# Reshaping a nanobody against a Paenibacillus monooxygenase

A phenylalanine projects from a helix of the Paenibacillus antibiotic biosynthesis monooxygenase, offering a greasy ring between a pair of lysines and a run of acidic residues. This protein is our target, and the binder is a nanobody.

Target sequence: MFVKVYHYQIQPDRIEEYLDIQKKSAEIYASYIDFHSFCINSNQDKSKWIEISKYKDENEYRRSINLINDNTELKQLFKEFSSLLVNGETDLVEEEYTMKFNFNDMALN

Starting nanobody: EVQLVESGGGLVQPGGSLRLSCAASGFFIDYVTRIGWVRRAPGKGEELVARIVLMFDKTYYADSVKGRFTISADISKNTAYLQMNSLRVEDTAVYYCAREERNHETREPTYIWGQGTLVTVSS

Backbone model:
């Protein structure tokens, strides 16, 4: 299982725009790829967010990045997202992880 | 492991063109990846020539190369490119591809460098 983690800062007065963008983006991705994503906000700094996206494998992740190339609405949503960053593109930090264990998938019978 | 391998350098006459390639392995070039080209000429320091962040459609070019050089990436091939047109003798340098990473705690950039490819512009 392949995991992407993004750290960024969103202008606090534009959080509703951010949430709207994320909702629309997730609806488009859900039509094409199998992923699970959530966004969390820092209790200490309301501008700080972490976005965590879990993909079945690296191939599913690669399909998601290719989808942006082929989808005009996703490109527009990413441009809108970039306008919400406090310090522009330098606020966006990304990391890649491989999930070694997922105890939430262990069935309790 | 993370690696960048440059290719496409060589000898070219003034006014000519070259396309440099930077093949990535051990990571995926995606829309948030920051890739740049840095050159080092003999007796001179390092110069950031071009930089791209795909998600933002943002590019940077040094004033010395604006209008002549174009940076791009092909996600499907996991490769970044530097198209160099209207080459001049002063463009002679070793060109390095670099991935810029940032630590989310310190915000300091770190770089993954290729080995470089030599471009010589000469009559």
């Amino acid at each position: 299982m392949f995991v992407k983690v993004y750290h960024y800062q969103i202008q606090p007065d534009r959080i509703e725009e951010y949430l709207d963008i994320q909702k629309k983006s997730a609806e488009i991705y859900a039509s094409y790829i199998d992923f699970h994503s959530f966004c969390i906000n820092s209790n200490q700094d309301k501008s700080k967010w972490i976005e965590i996206s879990k993909y079945k494998d690296e191939n599913e992740y690669r399909r998601s990045i290719n989808l942006i190339n082929d989808n005009t609405e996703l490109k527009q949503l990413f441009k809108e997202f970039s306008s919400l960053l406090v310090n522009g593109e330098t606020d966006l930090v990304e990391e890649e992880y491989t999930m070694k264990f997922n105890f939430n998938d262990m069935a309790l019978n | 492991e993370v690696q960048l391998v440059e290719s496409g350098g060589g000898l070219v006459q003034p006014g000519g063109s070259l396309r440099l390639s930077c093949a990535a392995s051990g990571f995926f070039i995606d829309y948030v990846t920051r890739i740049g080209w840095v050159r080092r000429a003999p007796g001179k320091g390092e110069e950031l020539v071009a930089r791209i962040v795909l998600m933002f459609d943002k590019t940077y070019y040094a004033d010395s190369v604006k209008g002549r050089f174009t940076i791009s990436a092909d996600i499907s091939k996991n490769t970044a490119y530097l198209q160099m047109n209207s080459l001049r003798v002063e463009d002679t340098a070793v060109y390095y591809c670099a991935r810029e990473e940032r630590n989310h705690e310190t915000r300091e950039p770190t770089y993954i460098w290729g080995q470089g490819t030599l471009v010589t512009v000469s009559s």

Residues are numbered sequentially along each chain, without an antibody numbering scheme. All structures and outcomes here are computed predictions about the interface, not measurements.

At the start, the binder's CDR1 loop lies along the target helix bearing Tyr61 and Ile65. CDR2 covers the target's phenylalanine, Phe78, and CDR3 brings arginines to the target's Asp91 and Glu94. Each variant is built on the current lead, the best design so far, and compared with it.

## 1. F28D

F28D in CDR1 is predicted to impair binding. The binder's Phe28 rests against Glu58, Tyr61 and Arg62 of the target, and with aspartate there, no reliable complex emerges. Aspartate probably fails to cover the same surface, and it may also repel target Glu58. The starting design remains the current lead.

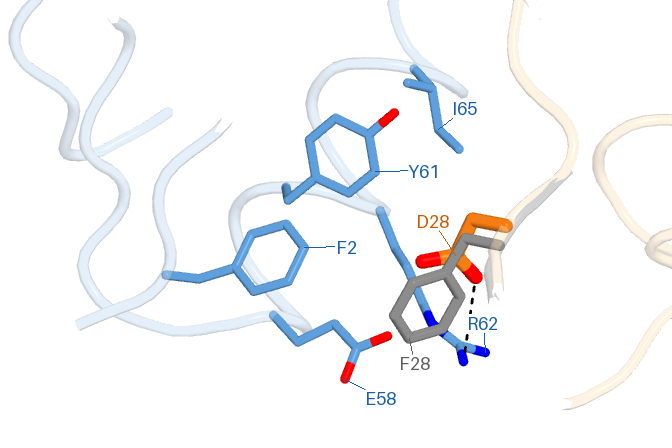
F28D is shown with the old side chain gray, the new one orange, and target residues including Glu58, Tyr61 and Arg62 blue. These views use one predicted model apiece and draw its polar contacts as dashes; the text counts only contacts that most of the models share.

## 2. D30H/Y31P/M55V

D30H/Y31P/M55V outperforms the starting design in silico. In CDR1, Asp30 forms a salt bridge with target Lys4 and a hydrogen bond with target Tyr61, but sits near the like charge of target Glu94. His30 instead hydrogen-bonds to the target's Tyr6 while still leaning on Tyr61 and Ile65. The binder's Pro31 gives up the tyrosine's hydrogen bond to target Asn69, keeps contact with Ile68 and Asn69, and adds Ile65.

In CDR2, Val55 touches only target Phe78, where methionine also reaches Phe81 and Leu92. Elsewhere, the binder's Thr33, Phe56 and Asp57 gain contacts with the target's Glu94, Phe78 and Lys75, respectively. Reduced repulsion and a stiffer loop may both help, though no single mutation can take the credit. All three carry forward.

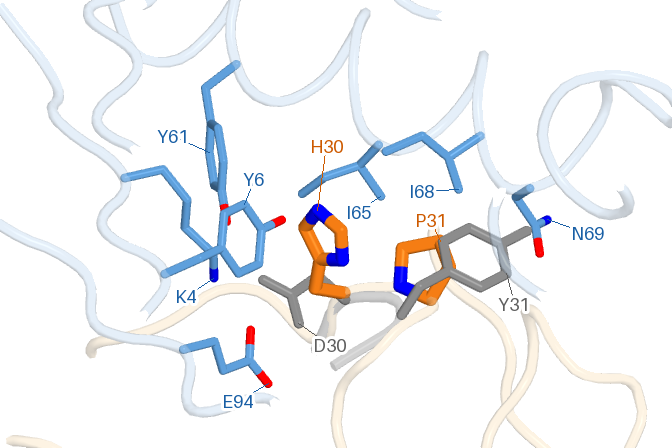
D30H and Y31P appear with target residues including Tyr6, Tyr61, Ile65 and Glu94.

## 3. I29Y/H30S/T33N

The CDR1 variant I29Y/H30S/T33N is a far poorer predicted binder and cannot be placed with confidence. In the current lead, Ile29 only grazes target Ile65, while His30 and Thr33 hydrogen-bond to the target's Tyr6 and Glu94. Serine may be too short to replace histidine, and tyrosine may crowd the loop, but the three effects cannot be separated.

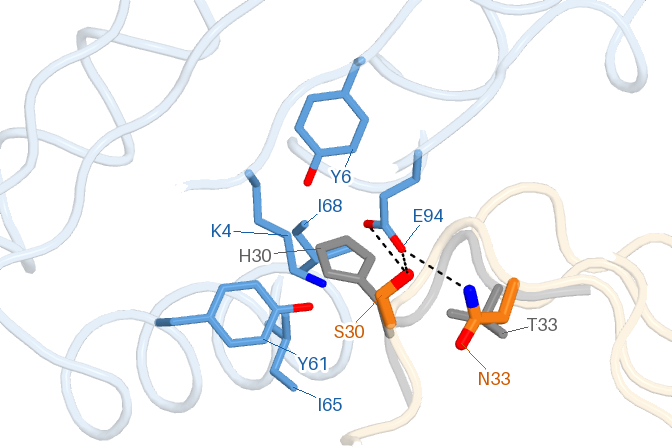
H30S and T33N are drawn near target Tyr6, Tyr61, Ile65 and Glu94.

## 4. H30N/T33S

H30N/T33S underperforms in silico. The binder's Asn30 hydrogen-bonds to target Tyr61 and Glu94, but lacks histidine's bond to Tyr6 and its packing against Tyr61. Ser33 makes no lasting contact in place of threonine's bond to target Glu94.

Elsewhere, the binder's Arg34 gains a salt bridge to target Glu89, while its Asp57 loses one to target Lys75. The new contacts apparently do not repay the losses, and neither mutation is kept.

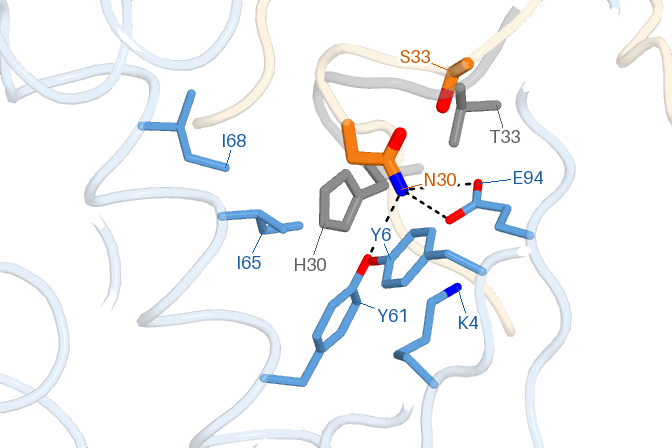
H30N and T33S are shown beside target Tyr6, Tyr61, Ile65 and Glu94.

## 5. I29R/R34L

I29R/R34L is predicted to impair binding severely, leaving no dependable bound structure. The binder's Arg34 donates a hydrogen bond to the backbone of target Glu89, which a leucine side chain cannot do. Its Ile29 hardly meets the target, so a charge there might instead disturb CDR1 itself. Either mutation could be responsible.

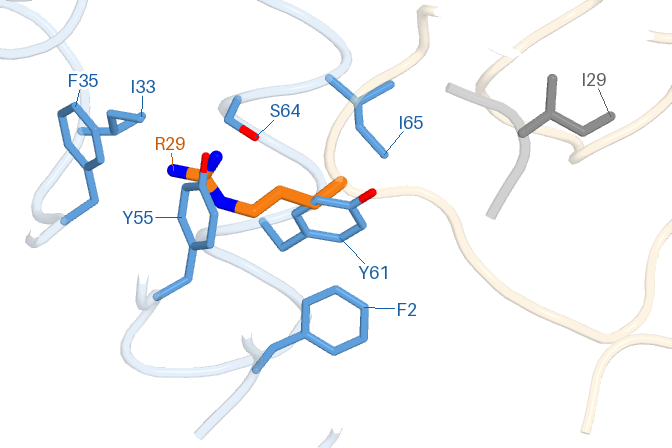
I29R, with the variant laid onto the earlier design's pose, appears with target residues including Tyr61, Ser64 and Ile65.

## 6. R34N

With R34N alone, the nanobody is a much poorer predicted binder, and its placement becomes uncertain. Asparagine can donate hydrogen bonds, but it is probably too short to reach the backbone of target Glu89 as arginine does. It also removes a positive charge facing an acidic patch.

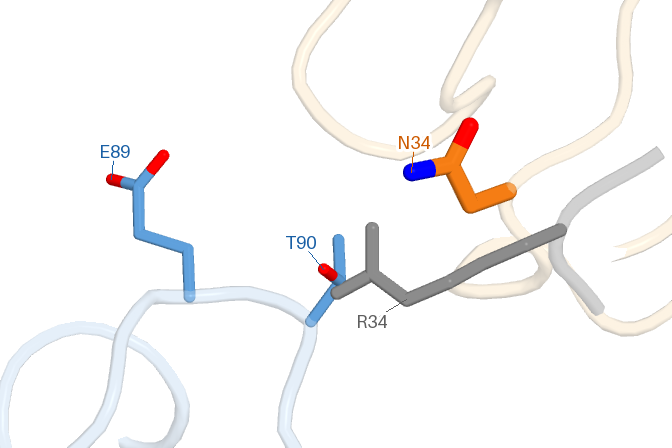
R34N is drawn with target Glu89 and Thr90.

## 7. D57R/R107D

D57R/R107D underperforms by a wide margin in silico and yields no convincing complex. In the current lead, Asp57 of CDR2 pairs with target Lys75. Arg107 of CDR3 grips target Asp91 through both a salt bridge and a backbone hydrogen bond, and lies against target Val93. Each reversal would put like charges together, a plausible explanation, although their shares of the loss are unknown.

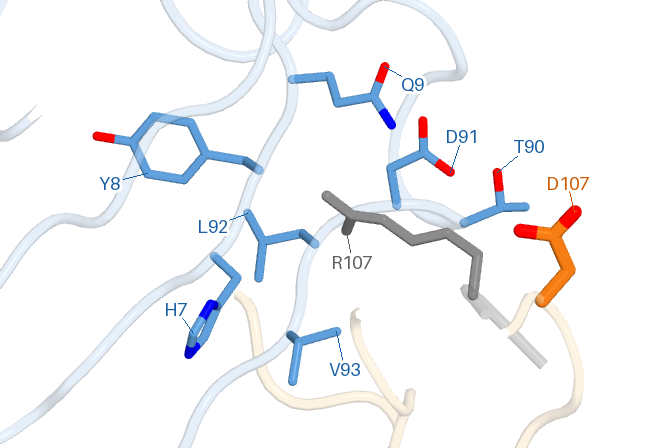
R107D is shown among target residues including Thr90, Asp91 and Val93.

## 8. P31A

P31A is predicted to impair binding greatly. The binder's Pro31 nestles against the target's Ile65, Ile68 and Asn69, whereas the alanine variant has no trustworthy bound arrangement. Alanine offers less nonpolar surface and frees the backbone, so proline probably contributes packing, loop shape or both.

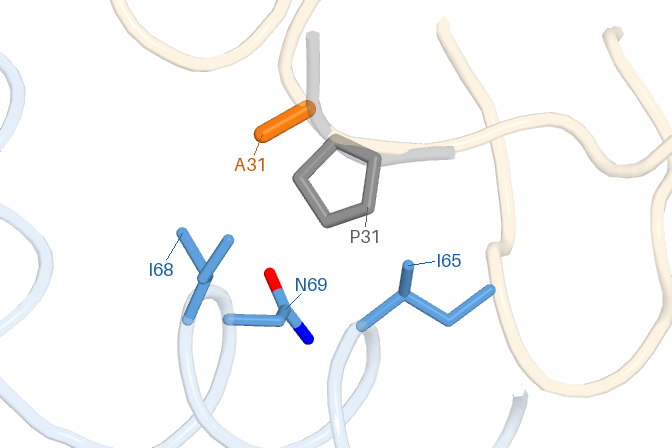
P31A appears beside target Ile65, Ile68 and Asn69.

## 9. R99S/R102L

In CDR3, R99S/R102L gives a far poorer predicted binder that cannot be reliably positioned. The binder's Arg99 forms salt bridges with Glu94 and Glu96 on a target strand, and its Arg102 rests on target Thr90. Removing two positive charges likely spoils the match to this acidic surface, though neither mutation is tested alone.

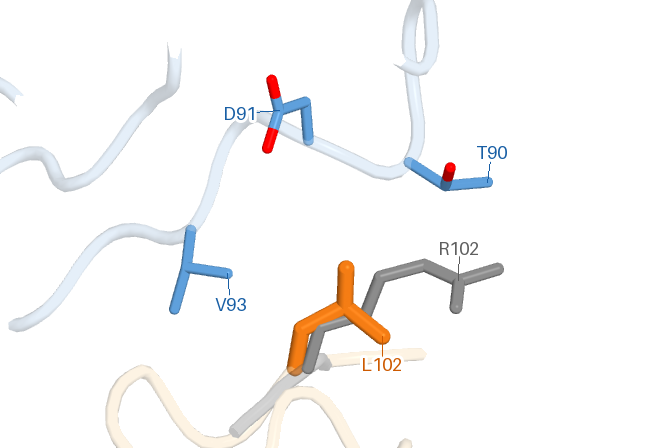
R102L is drawn with target Thr90, Asp91 and Val93.

## 10. R34Y/R102V

R34Y/R102V underperforms heavily in silico, with no credible model of the complex. The mutations replace the binder's arginines that meet the backbone of target Glu89 and the adjacent Thr90. A rigid ring and a short, branched side chain may be poor substitutes for long, flexible cations.

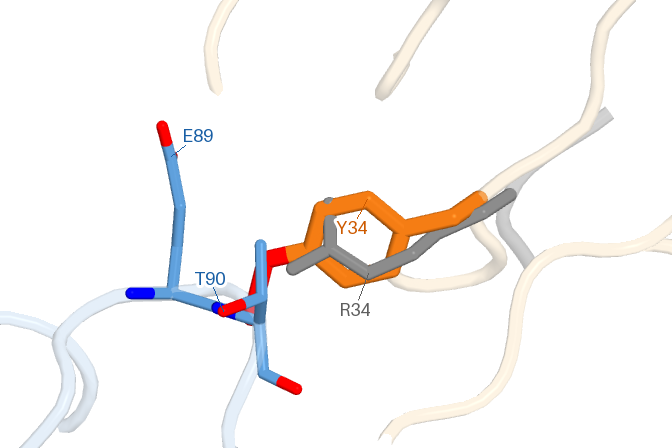
R34Y is shown next to target Glu89 and Thr90.

## 11. V55F

V55F makes a poorer predicted binder. The binder's Val55 touches only target Phe78, while phenylalanine also reaches Ile68, Asn69 and Lys75. Other contacts appear too, but CDR1 pays a price: His30 loses its hold on target Tyr6 and Tyr61, and Pro31 leaves target Asn69. The larger ring seems to displace the neighboring loop, so valine stays.

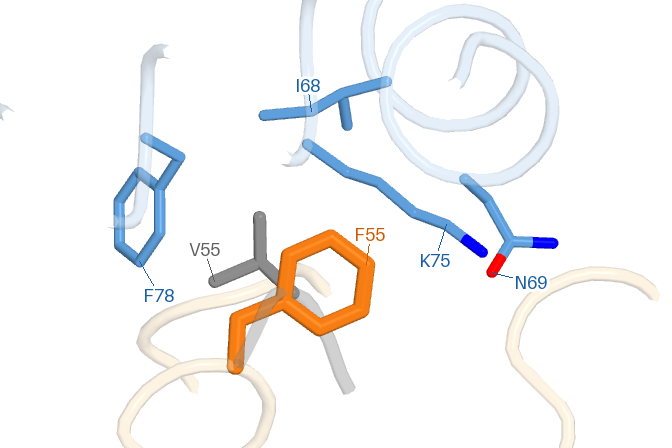
V55F appears with target Ile68, Asn69, Lys75 and Phe78.

## 12. R34Y

R34Y by itself is predicted to impair binding sharply. Without the arginine that hydrogen-bonds to the backbone of target Glu89, no well-defined complex is found. This mutation is therefore enough to cause a loss like that of variant 10, although that does not show R102V to be harmless.

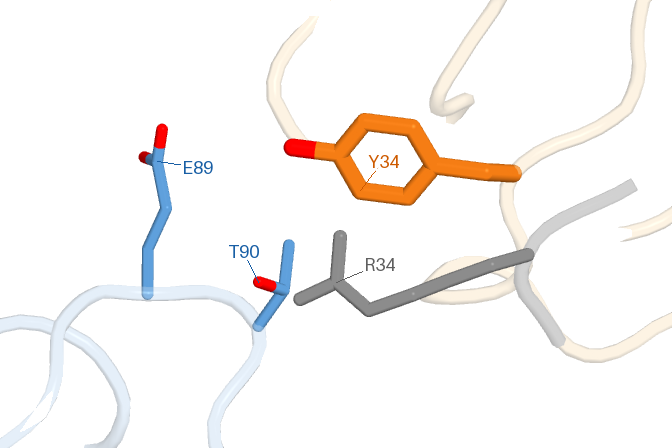
The single mutation R34Y is drawn with target Glu89 and Thr90.

## 13. L54K/K58S

The CDR2 variant L54K/K58S is a better predicted binder. Its Lys54, like the leucine it replaces, only brushes the target's Asn69 and Lys75. Its Ser58 trades lysine's salt bridge and packing with target Glu89 for a hydrogen bond, and framework Ile75 loses contact with target Ile65.

These contacts do not readily explain the gain. A small hydroxyl may simply fit better beside the glutamate. Both mutations join the current lead.

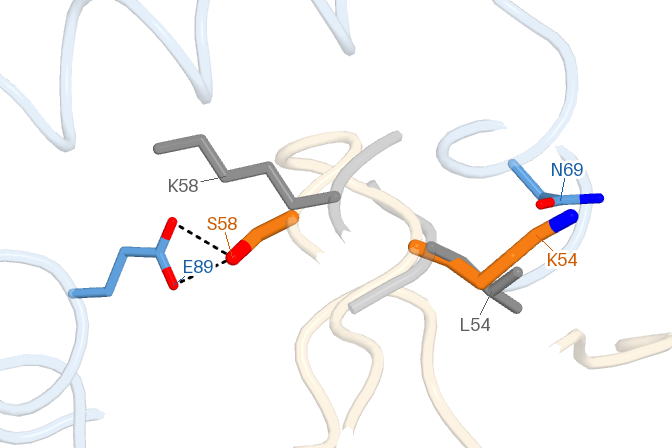
L54K and K58S are shown with target Asn69 and Glu89.

## 14. E101V

E101V in CDR3 is predicted to improve binding. Neither glutamate nor valine makes a stable contact with the target, so the effect appears indirect. Removing a negative charge may suit the acidic target surface, or valine may steady the loop. The mutation carries forward.

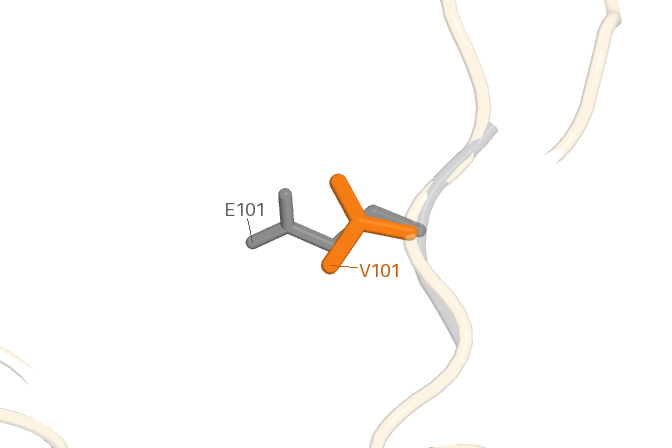
E101V is shown with no target residue close enough to be drawn.

## 15. S58G/R99G

S58G/R99G strongly underperforms the current lead in silico, and its bound position is unresolved. Glycine can supply neither the hydrogen bond from the binder's Ser58 to target Glu89 nor the salt bridges from its Arg99 to target Glu94 and Glu96. It may also loosen both loops. Any relief from removing the arginine near target Lys4 seems outweighed.

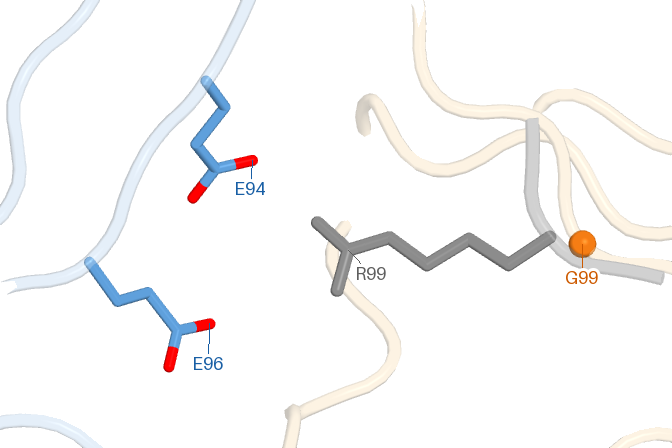
R99G appears beside target Glu94 and Glu96.

## 16. I29L/V32E/F56M

I29L/V32E/F56M is a much poorer predicted binder. Leu29, like isoleucine, only skims target Ile65. The binder's Val32 sits against the target's Phe78, Leu92 and Glu94. Glutamate there gains a salt bridge to target Lys4 and a hydrogen bond to Tyr6, but brings its charge close to Glu94.

The binder's Met56 keeps target Phe78 and Ser82 and adds Lys79, but loses Glu89 and Leu92. Its His30 also loses the bond to target Tyr6. Repulsion and thinner packing are plausible causes, and none of the mutations is kept.

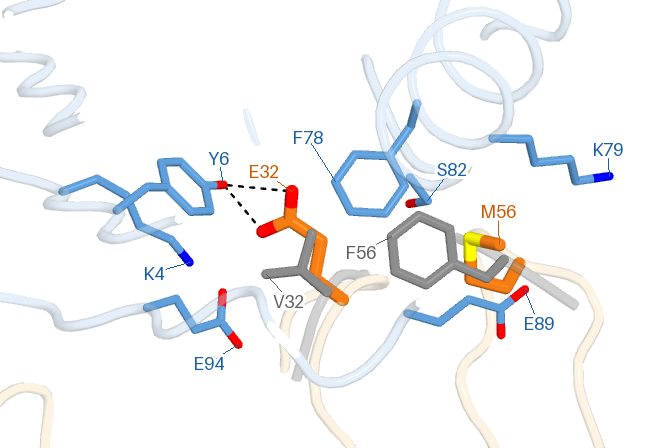
V32E and F56M are drawn with target residues including Lys4, Tyr6, Phe78 and Glu94.

## What the predictions favor

The best design is variant 14, which carries D30H/Y31P/L54K/M55V/K58S/E101V. It far outperforms the starting design in silico, and its interface is predicted with moderate confidence.

Final nanobody: EVQLVESGGGLVQPGGSLRLSCAASGFFIHPVTRIGWVRRAPGKGEELVARIVKVFDSTYYADSVKGRFTISADISKNTAYLQMNSLRVEDTAVYYCAREVRNHETREPTYIWGQGTLVTVSS

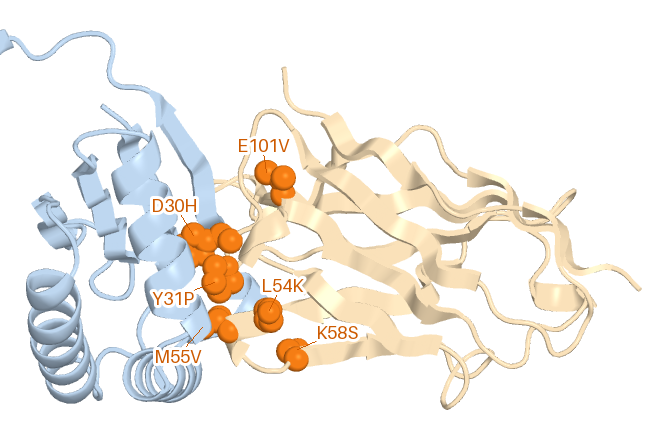
The final complex shows the target in pale blue, the binder in pale orange, and side chains that differ from the start as orange spheres.

Along the target's Tyr61 and Ile65 helix, the predictions favor rings from the binder: Phe28, Pro31 and a His30 that also hydrogen-bonds to target Tyr6. Around target Phe78, they favor compact valines at binder positions 32 and 55 beside the aromatic Phe56.

At the polar edges, the favored binder sets Arg99 and Arg107 against the target's acids, Asp57 against its lysines, and the hydroxyls of Thr33 and Ser58 against Glu94 and Glu89. Arginine is also preferred at binder position 34, where every replacement tried fares far worse, even though it is not among the final model's main contacts.

The predictions argue against placing acids near the target's acids, stripping arginines from the interface, replacing the CDR1 proline with alanine, or putting a bulky ring at binder position 55.